# Side-chain substitutions in a nanobody against a single-stranded DNA-binding protein

A glutamate projects from a helix of the target, a single-stranded DNA-binding protein from Peptostreptococcaceae, with a lysine about one turn away and aromatic residues on a neighbouring strand. The binder is a 115-residue nanobody. Every structure and effect described here comes from prediction, and none has been measured.

Target sequence: MNNVCLVGRLTKDPEFKYIPKSGTPVATFTIAIDRDYVNKEGQKETDFIPVEVMGKSAEYCASYITKGRLVALKGEIRVDSYTDKKTEEKKDIYESSYKDGNVFRK

Starting nanobody: QVQLQESGGGLVQPGGSLRLSCAASGSITPPLSMGWYRQPPGKQREWVATIHINGRTYYADSVKGRFAISRDNAKNTVYLQMNDLKPEDTAVYYCNAFEGLEYSWGQGTQVTVSS

The two are predicted to dock like this:
């Protein structure tokens, strides 16, 4: 089982594209999630988690979700690998693949 | 439920132009996105272009620079201006709209580009 639940705020407006030929929409963004405790400087530390959304939910994201919006997500953790062009080293990116969620409004 | 009606298809010579229209009705709010797909003879339906309610446009690589999508939110209508048409643009063109978290599809309009 690969399942994650996240609540956080968008750091920027989503990037949006369509997969060629199929027209499947894809939205990508990063959410900021504060940790539950403060560090020794009295500041909360923040995790930045990349999120990929595909399909109908991506259409919604492109139209409604903007920087600073609070969202609740269900998804799975994915590990994507690439080669860094400068170092030619293989690098891993950990991201959440959206499966279900809500947009909170205030 | 959104209902879509395409128009503007027809026969045109290579290098010619056509403008497709698609009117959406039965919607309380403007669709979040409207777009065009096409199905060439004997091939799978493929994405052509999409325009979002915020005015952003997206194009398949094969039509960039030749096709222009636009919308009139007051009329709930999407347009596809097709310039420099080529025989490979021959297809049934389908309009779609995303509204109420669902996609709706039109019946299609035939575009034929032949010399």
């Amino acid at each position: 089982m690969n399942n994650v639940c996240l609540v956080g705020r968008l750091t920027k407006d989503p990037e949006f594209k369509y997969i060629p030929k199929s027209g499947t929409p894809v939205a990508t963004f990063t959410i900021a999630i504060d940790r539950d405790y403060v560090n020794k400087e009295g500041q909360k530390e923040t995790d930045f988690i990349p999120v990929e959304v595909m399909g109908k939910s991506a259409e919604y994201c492109a139209s409604y979700i903007t920087k600073g919006r609070l969202v609740a997500l269900k998804g799975e953790i994915r590990v994507d690998s690439y080669t860094d062009k400068k170092t030619e080293e293989k690098k891993d990116i950990y991201e959440s693949s959206y499966k279900d969620g809500n947009v909170f409004r205030k | 439920q959104v209902q879509l009606q395409e128009s503007g298809g027809g026969l045109v010579q290579p290098g010619g132009s056509l403008r497709l229209s698609c009117a959406a009705s039965g919607s309380i709010t403007p669709p979040l996105s409207m777009g065009w797909y096409r199905q060439p003879p004997g091939k799978q339906r493929e994405w052509v272009a999409t325009i979002h309610i915020n005015g952003r446009t997206y194009y398949a690589d094969s039509v960039k620079g030749r096709f222009a999508i636009s919308r009139d939110n007051a009329k709930n209508t999407v347009y596809l201006q097709m310039n420099d048409l080529k025989p490979e643009d021959t297809a049934v063109y389908y309009c779609n709209a995303f509204e109420g978290l669902e996609y709706s599809w039109g019946q299609g309009t035939q575009v034929t580009v032949s010399s």

Numbering is sequential along each chain and follows no antibody scheme. At the outset, the binder's CDR1 and CDR3 loops lie against the target's helix, from Lys56 to Tyr64, while CDR2 and framework Trp47 cover the target's Phe16 and Tyr18. All substitutions are in the binder, and each mutant is compared with the parent sequence, the best design up to that point.

## Leu101Thr + Tyr103Asn

In CDR3, Leu101 grazes the target's Lys56 and Tyr60, while Tyr103 packs against Lys56 and Glu59 and hydrogen-bonds to the latter. For the modelled complex, this is a strongly affinity-reducing change. No reliable binding arrangement emerges, perhaps because both replacements offer less packing surface.

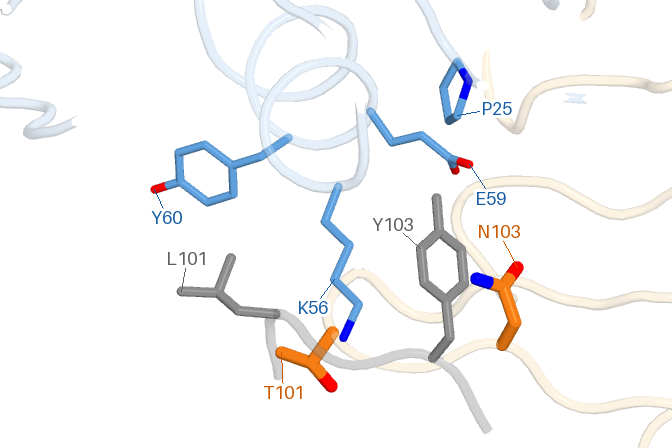
Tyr103Asn and Leu101Thr near target Lys56, Glu59 and Tyr60, with old side chains gray, new ones orange and target residues blue. Each close-up shows one of several predicted models, with close polar atoms joined by dashes; a bond that most other predictions lack is treated as absent in the text.

## Thr50Phe + Tyr103Ser

Thr50 in CDR2 rests on the target's Tyr18, and Tyr103 on its Lys56 and Glu59. In silico, affinity declines steeply relative to the parent sequence. The mutant's placement is uncertain. Phenylalanine may crowd Tyr18, and serine is probably too short to stand in for tyrosine.

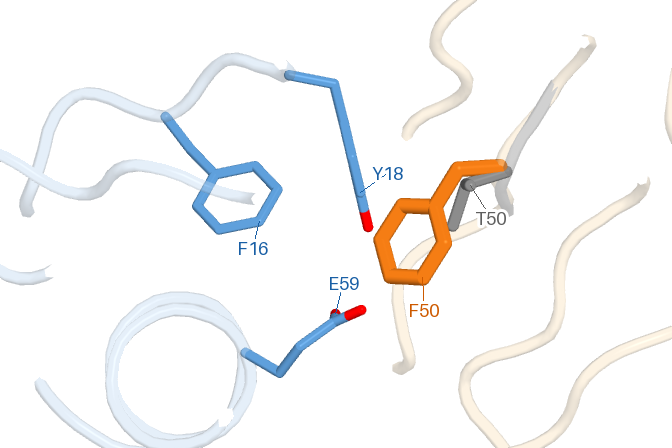
Thr50Phe, laid onto the parent pose, with target Phe16, Tyr18 and Glu59.

## Leu32Trp + Ser33Tyr

In CDR1, Leu32 lies against the target's Ser63 and Tyr64, and Ser33 hydrogen-bonds to Glu59. This form is predicted to grip the target far less tightly. It has no dependable docking position, and two large rings may not fit so close to the helix.

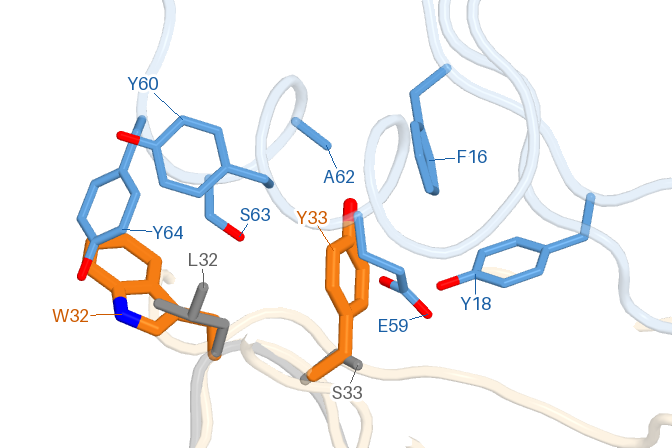
Leu32Trp and Ser33Tyr, laid onto the parent pose, with target Glu59, Ser63 and Tyr64.

## Tyr58Val + Tyr103Trp

Tyr58 in CDR2 covers the target's Phe16 and Tyr18, while Tyr103 engages Lys56 and Glu59. With these substitutions, modelled binding appears diminished. The complex is too uncertain to assign contacts, but valine gives up an aromatic face, and tryptophan lacks the hydroxyl suited to bonding with Glu59.

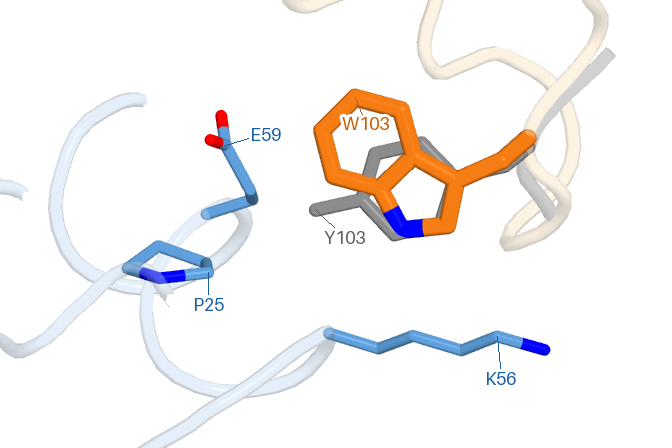
Tyr103Trp with target Pro25, Lys56 and Glu59.

## Thr50Val + Tyr103Asn

Thr50 contacts the target's Tyr18, and Tyr103 its Lys56 and Glu59. The pair is computed to be a strongly affinity-reducing change, and the binder finds no settled position. Valine nearly matches threonine in shape, so suspicion falls on Tyr103Asn, though neither is tested alone.

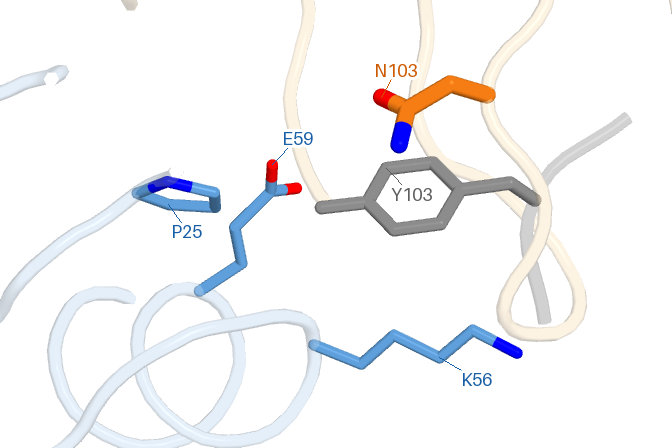
Tyr103Asn with target Pro25, Lys56 and Glu59.

## Glu102Ile + Tyr103Phe

Glu102 forms a salt bridge with the target's Lys56, next to the hydrogen bond from Tyr103 to Glu59. Predicted affinity falls below that of the parent sequence. The pose is again unresolved. Removing both the charge and the hydroxyl plausibly leaves these charged target residues short of polar partners.

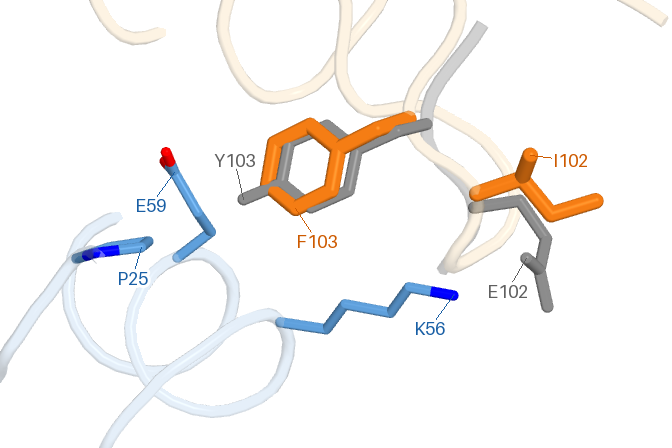
Tyr103Phe and Glu102Ile with target Pro25, Lys56 and Glu59.

## Ile53Arg + Tyr58Phe

Ile53 in CDR2 makes no lasting contact, whereas Tyr58 packs against the target's Phe16 and Tyr18. This form is expected to grip the target more tightly, and it becomes the parent sequence.

Phe58 keeps the same partners, suggesting that the hydroxyl is dispensable, and Arg53 just reaches the target's Tyr64. Elsewhere in the binder, framework Glu46 gains a salt bridge to the target's Lys21, while His52 loses its hydrogen bond to Glu59. The new charge pairing may help, but neither substitution can be credited separately.

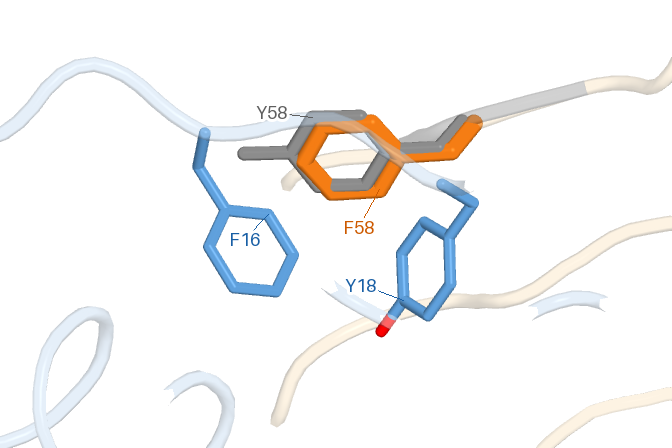
Tyr58Phe with target Phe16 and Tyr18.

## Ser33Thr + Phe58Tyr

Ser33 packs against and hydrogen-bonds to the target's Glu59, and Phe58 sits on Phe16 and Tyr18. In the presence of this pair, predicted binding appears greatly diminished. Tyr58 retains the aromatic contacts, but Thr33 only brushes Glu59. Since the starting design accommodates Tyr58, the likelier cause is threonine's extra methyl group disturbing the hydrogen bond.

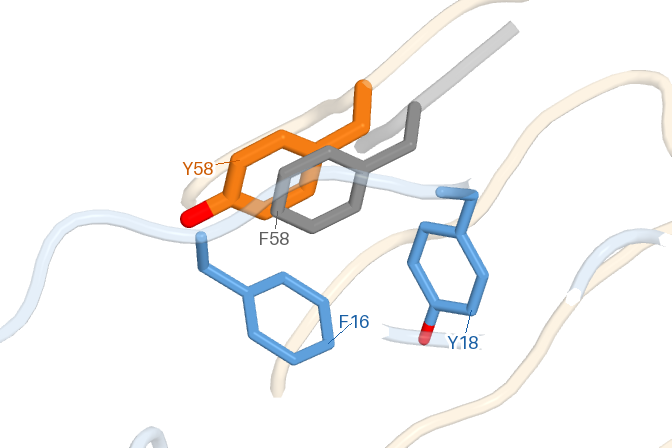
Phe58Tyr with target Phe16 and Tyr18.

## Leu32Phe + Ser33His

Leu32 touches the target's Ser63 and Tyr64, and Ser33 bonds to Glu59. In the model, this is an affinity-reducing change. His33 hydrogen-bonds to both Glu59 and Ser63, and Arg53 settles against Ser63. However, Phe32 makes no persistent contact, and the binder's Glu46 stops packing on Lys21. The added bulk may shift the binder enough to outweigh the new bond.

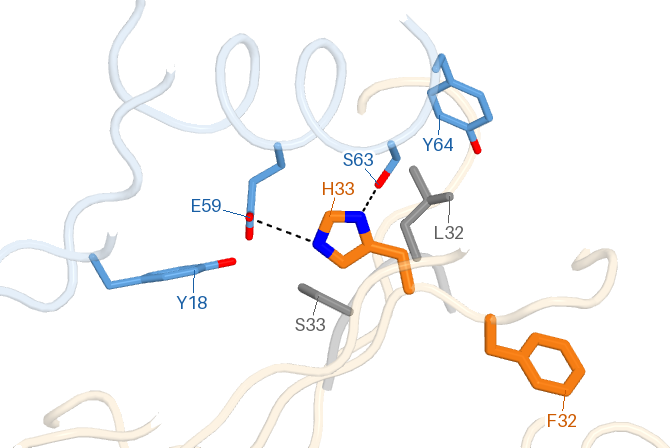
Ser33His and Leu32Phe with target Glu59, Ser63 and Tyr64.

## Thr57Pro + Leu101Met

Thr57 in CDR2 has no regular target partner, and Leu101 now packs against the target's Tyr60. In silico, affinity improves over the parent sequence, and both substitutions are carried forward.

Met101 packs against Lys56 as well as Tyr60 and makes a backbone hydrogen bond to Lys56. Its flexible, unbranched side chain may fit the helix more closely. Pro57 stays clear of the target but could contribute by stiffening the binder.

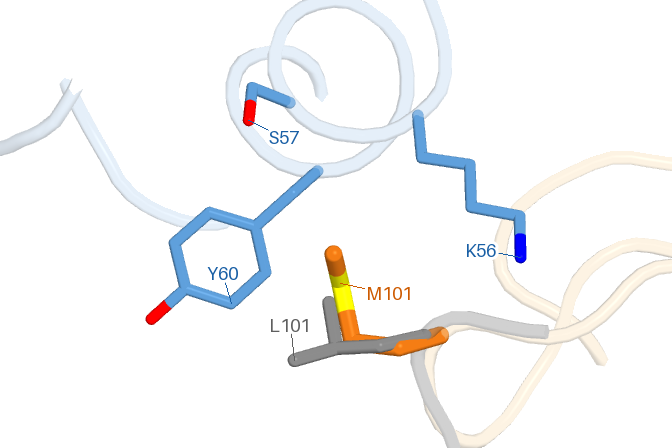
Leu101Met with target Lys56, Ser57 and Tyr60.

## Thr50Asp + Arg56Lys

Thr50 lies on the target's Tyr18, and the binder's Arg56, in CDR2, skims Phe16. This form is predicted to grip the target much less tightly. No trustworthy complex results. Burying a carboxylate beside an aromatic ring would be costly, so Asp50 seems a likelier cause than the conservative change at position 56.

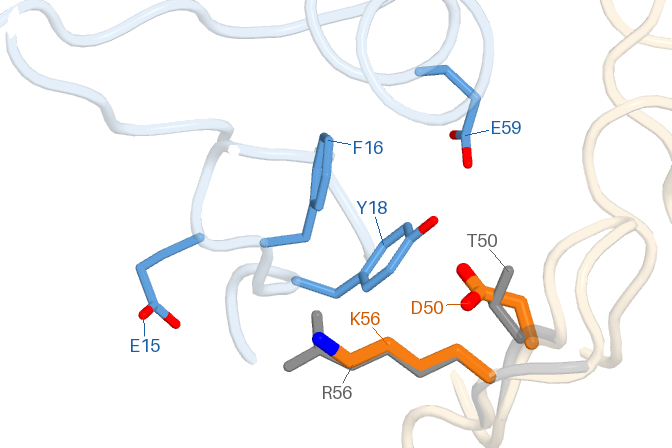
Thr50Asp and Arg56Lys, laid onto the parent pose, with target Phe16, Tyr18 and Glu59.

## Thr29Leu + Leu32Thr

Thr29 in CDR1 makes no consistent contact, while Leu32 packs against the target's Ser63 and Tyr64. With these substitutions, computed binding appears enhanced, and the mutant becomes the parent sequence.

Thr32 packs against Ser63 and hydrogen-bonds to it, and Leu29 lightly touches Tyr64. The binder's Arg53 and Glu99 both gain hydrogen bonds to Tyr64, and its Phe98 gains packing on Tyr60. A smaller, polar residue at position 32 may let the loops close around the helix, although Leu29 could share the credit.

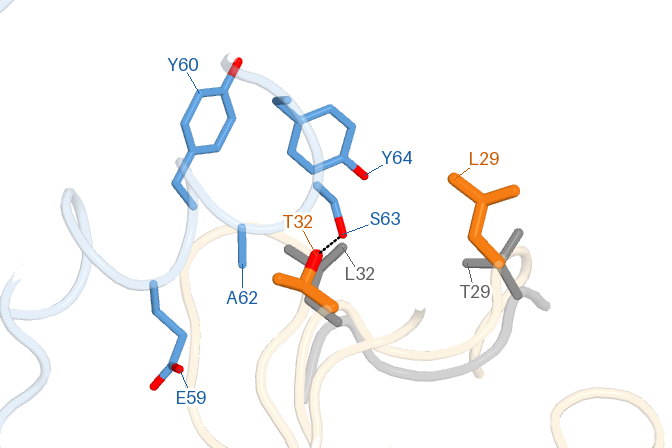
Leu32Thr and Thr29Leu with target Tyr60, Ser63 and Tyr64.

## Arg53His + Tyr103Val

Arg53 now hydrogen-bonds to the target's Tyr64, and Tyr103 still engages Lys56 and Glu59. The prediction is a strongly affinity-reducing change, with no well-defined binding mode. Histidine may fall short of Tyr64, and valine supplies neither a ring nor a hydroxyl.

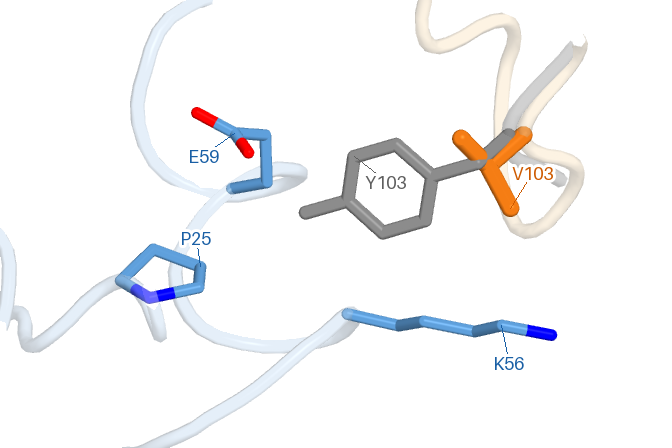
Tyr103Val, laid onto the parent pose, with target Pro25, Lys56 and Glu59.

## Ile28Thr + Gly100Asn

Neither Ile28 in CDR1 nor Gly100 in CDR3 maintains contact with the target. In silico, affinity is on par with the parent sequence, which is retained. The replacements also stay out of contact, which probably explains the indifference.

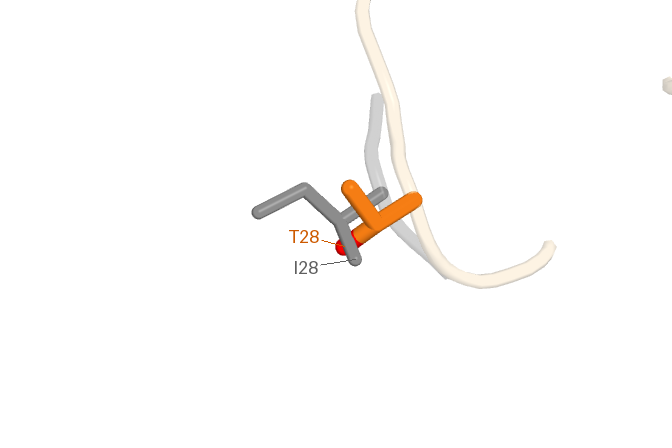
Ile28Thr, with no target residue close enough to draw.

## Phe58Trp + Glu102Asp

Phe58 packs against the target's Phe16 and Tyr18, and Glu102 pairs with Lys56. This form is expected to grip the target far less tightly. Asp102 preserves the salt bridge, Trp58 additionally touches Lys17, and Trp47 reaches the target's Pro20. Yet packing is lost between the binder's Ser33, Tyr37 and Glu46 and the target's Glu59, Gly23 and Lys21, respectively. The larger ring or the shorter acid may pull the interface out of alignment.

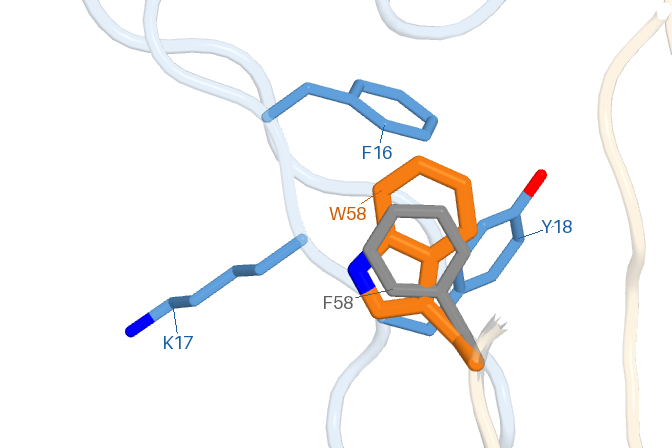
Phe58Trp, with the old binder laid onto the new pose, beside target Phe16, Lys17 and Tyr18.

## Arg53Thr + Phe58Ile

Arg53 bonds to the target's Tyr64, and Phe58 covers Phe16 and Tyr18. In the presence of this pair, modelled binding appears sharply diminished. Ile58 still touches both rings, but Thr53 loses hold of the target. The binder's Tyr37 gains a hydrogen bond to the Gly23 backbone, while Thr32 and His52 lose theirs to Ser63 and Tyr18, and Ser33 stops packing on Glu59. Shortening both side chains seems to loosen the wider polar network.

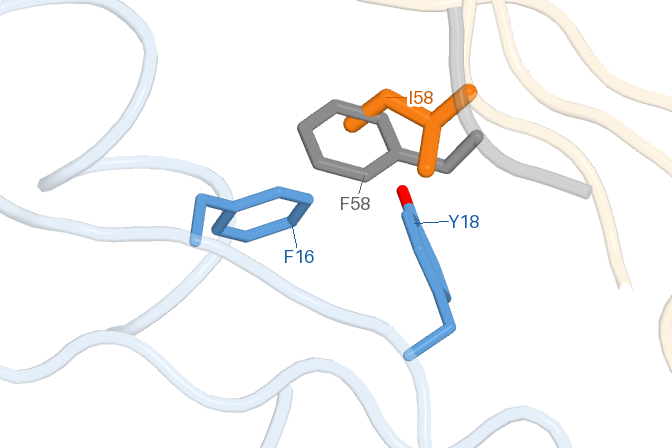
Phe58Ile with target Phe16 and Tyr18.

## What the target asks of a binder

The best design carries Thr29Leu + Leu32Thr + Ile53Arg + Thr57Pro + Tyr58Phe + Leu101Met. It is predicted to bind far better than the starting nanobody, with a confidently modelled interface.

Final nanobody: QVQLQESGGGLVQPGGSLRLSCAASGSILPPTSMGWYRQPPGKQREWVATIHRNGRPFYADSVKGRFAISRDNAKNTVYLQMNDLKPEDTAVYYCNAFEGMEYSWGQGTQVTVSS

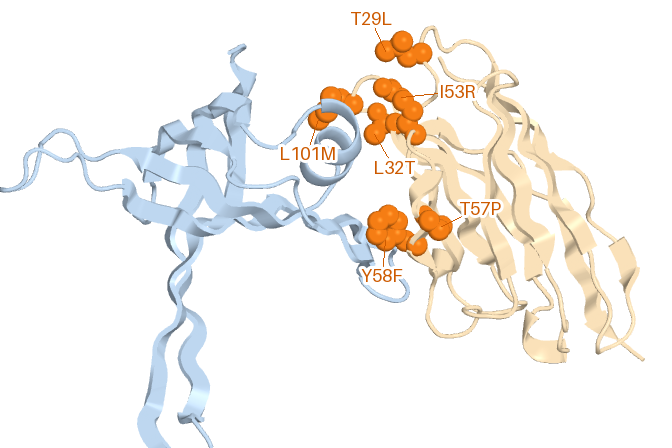
The final complex, with the target pale blue, the binder pale orange and side chains differing from the start as orange spheres.

Because substitutions come in pairs, preferences at single positions remain inferences. Along the helix, the predictions favor Tyr103 and the small Ser33 as partners for the target's Glu59, with Glu102 and a flexible Met101 at Lys56, and Phe98 and Met101 against Tyr60. They also favor a compact hydroxyl-bearing Thr32 at the target's Ser63, and the long polar side chains of Arg53 and Glu99 at Tyr64.

On the strand and its adjoining loop, the predictions favor covering the target's Phe16 and Tyr18 with the binder's Phe58 and His52, supported at Tyr18 by Trp47 and a small, uncharged Thr50, while the acidic Glu46 meets Lys21.

They disfavor bulky rings at binder positions 32 and 33, even an added methyl at 33, and tryptophan or aliphatic residues at 58. Replacing Thr50 or Tyr103 is best avoided, since every mutant that does so loses a reliable predicted pose.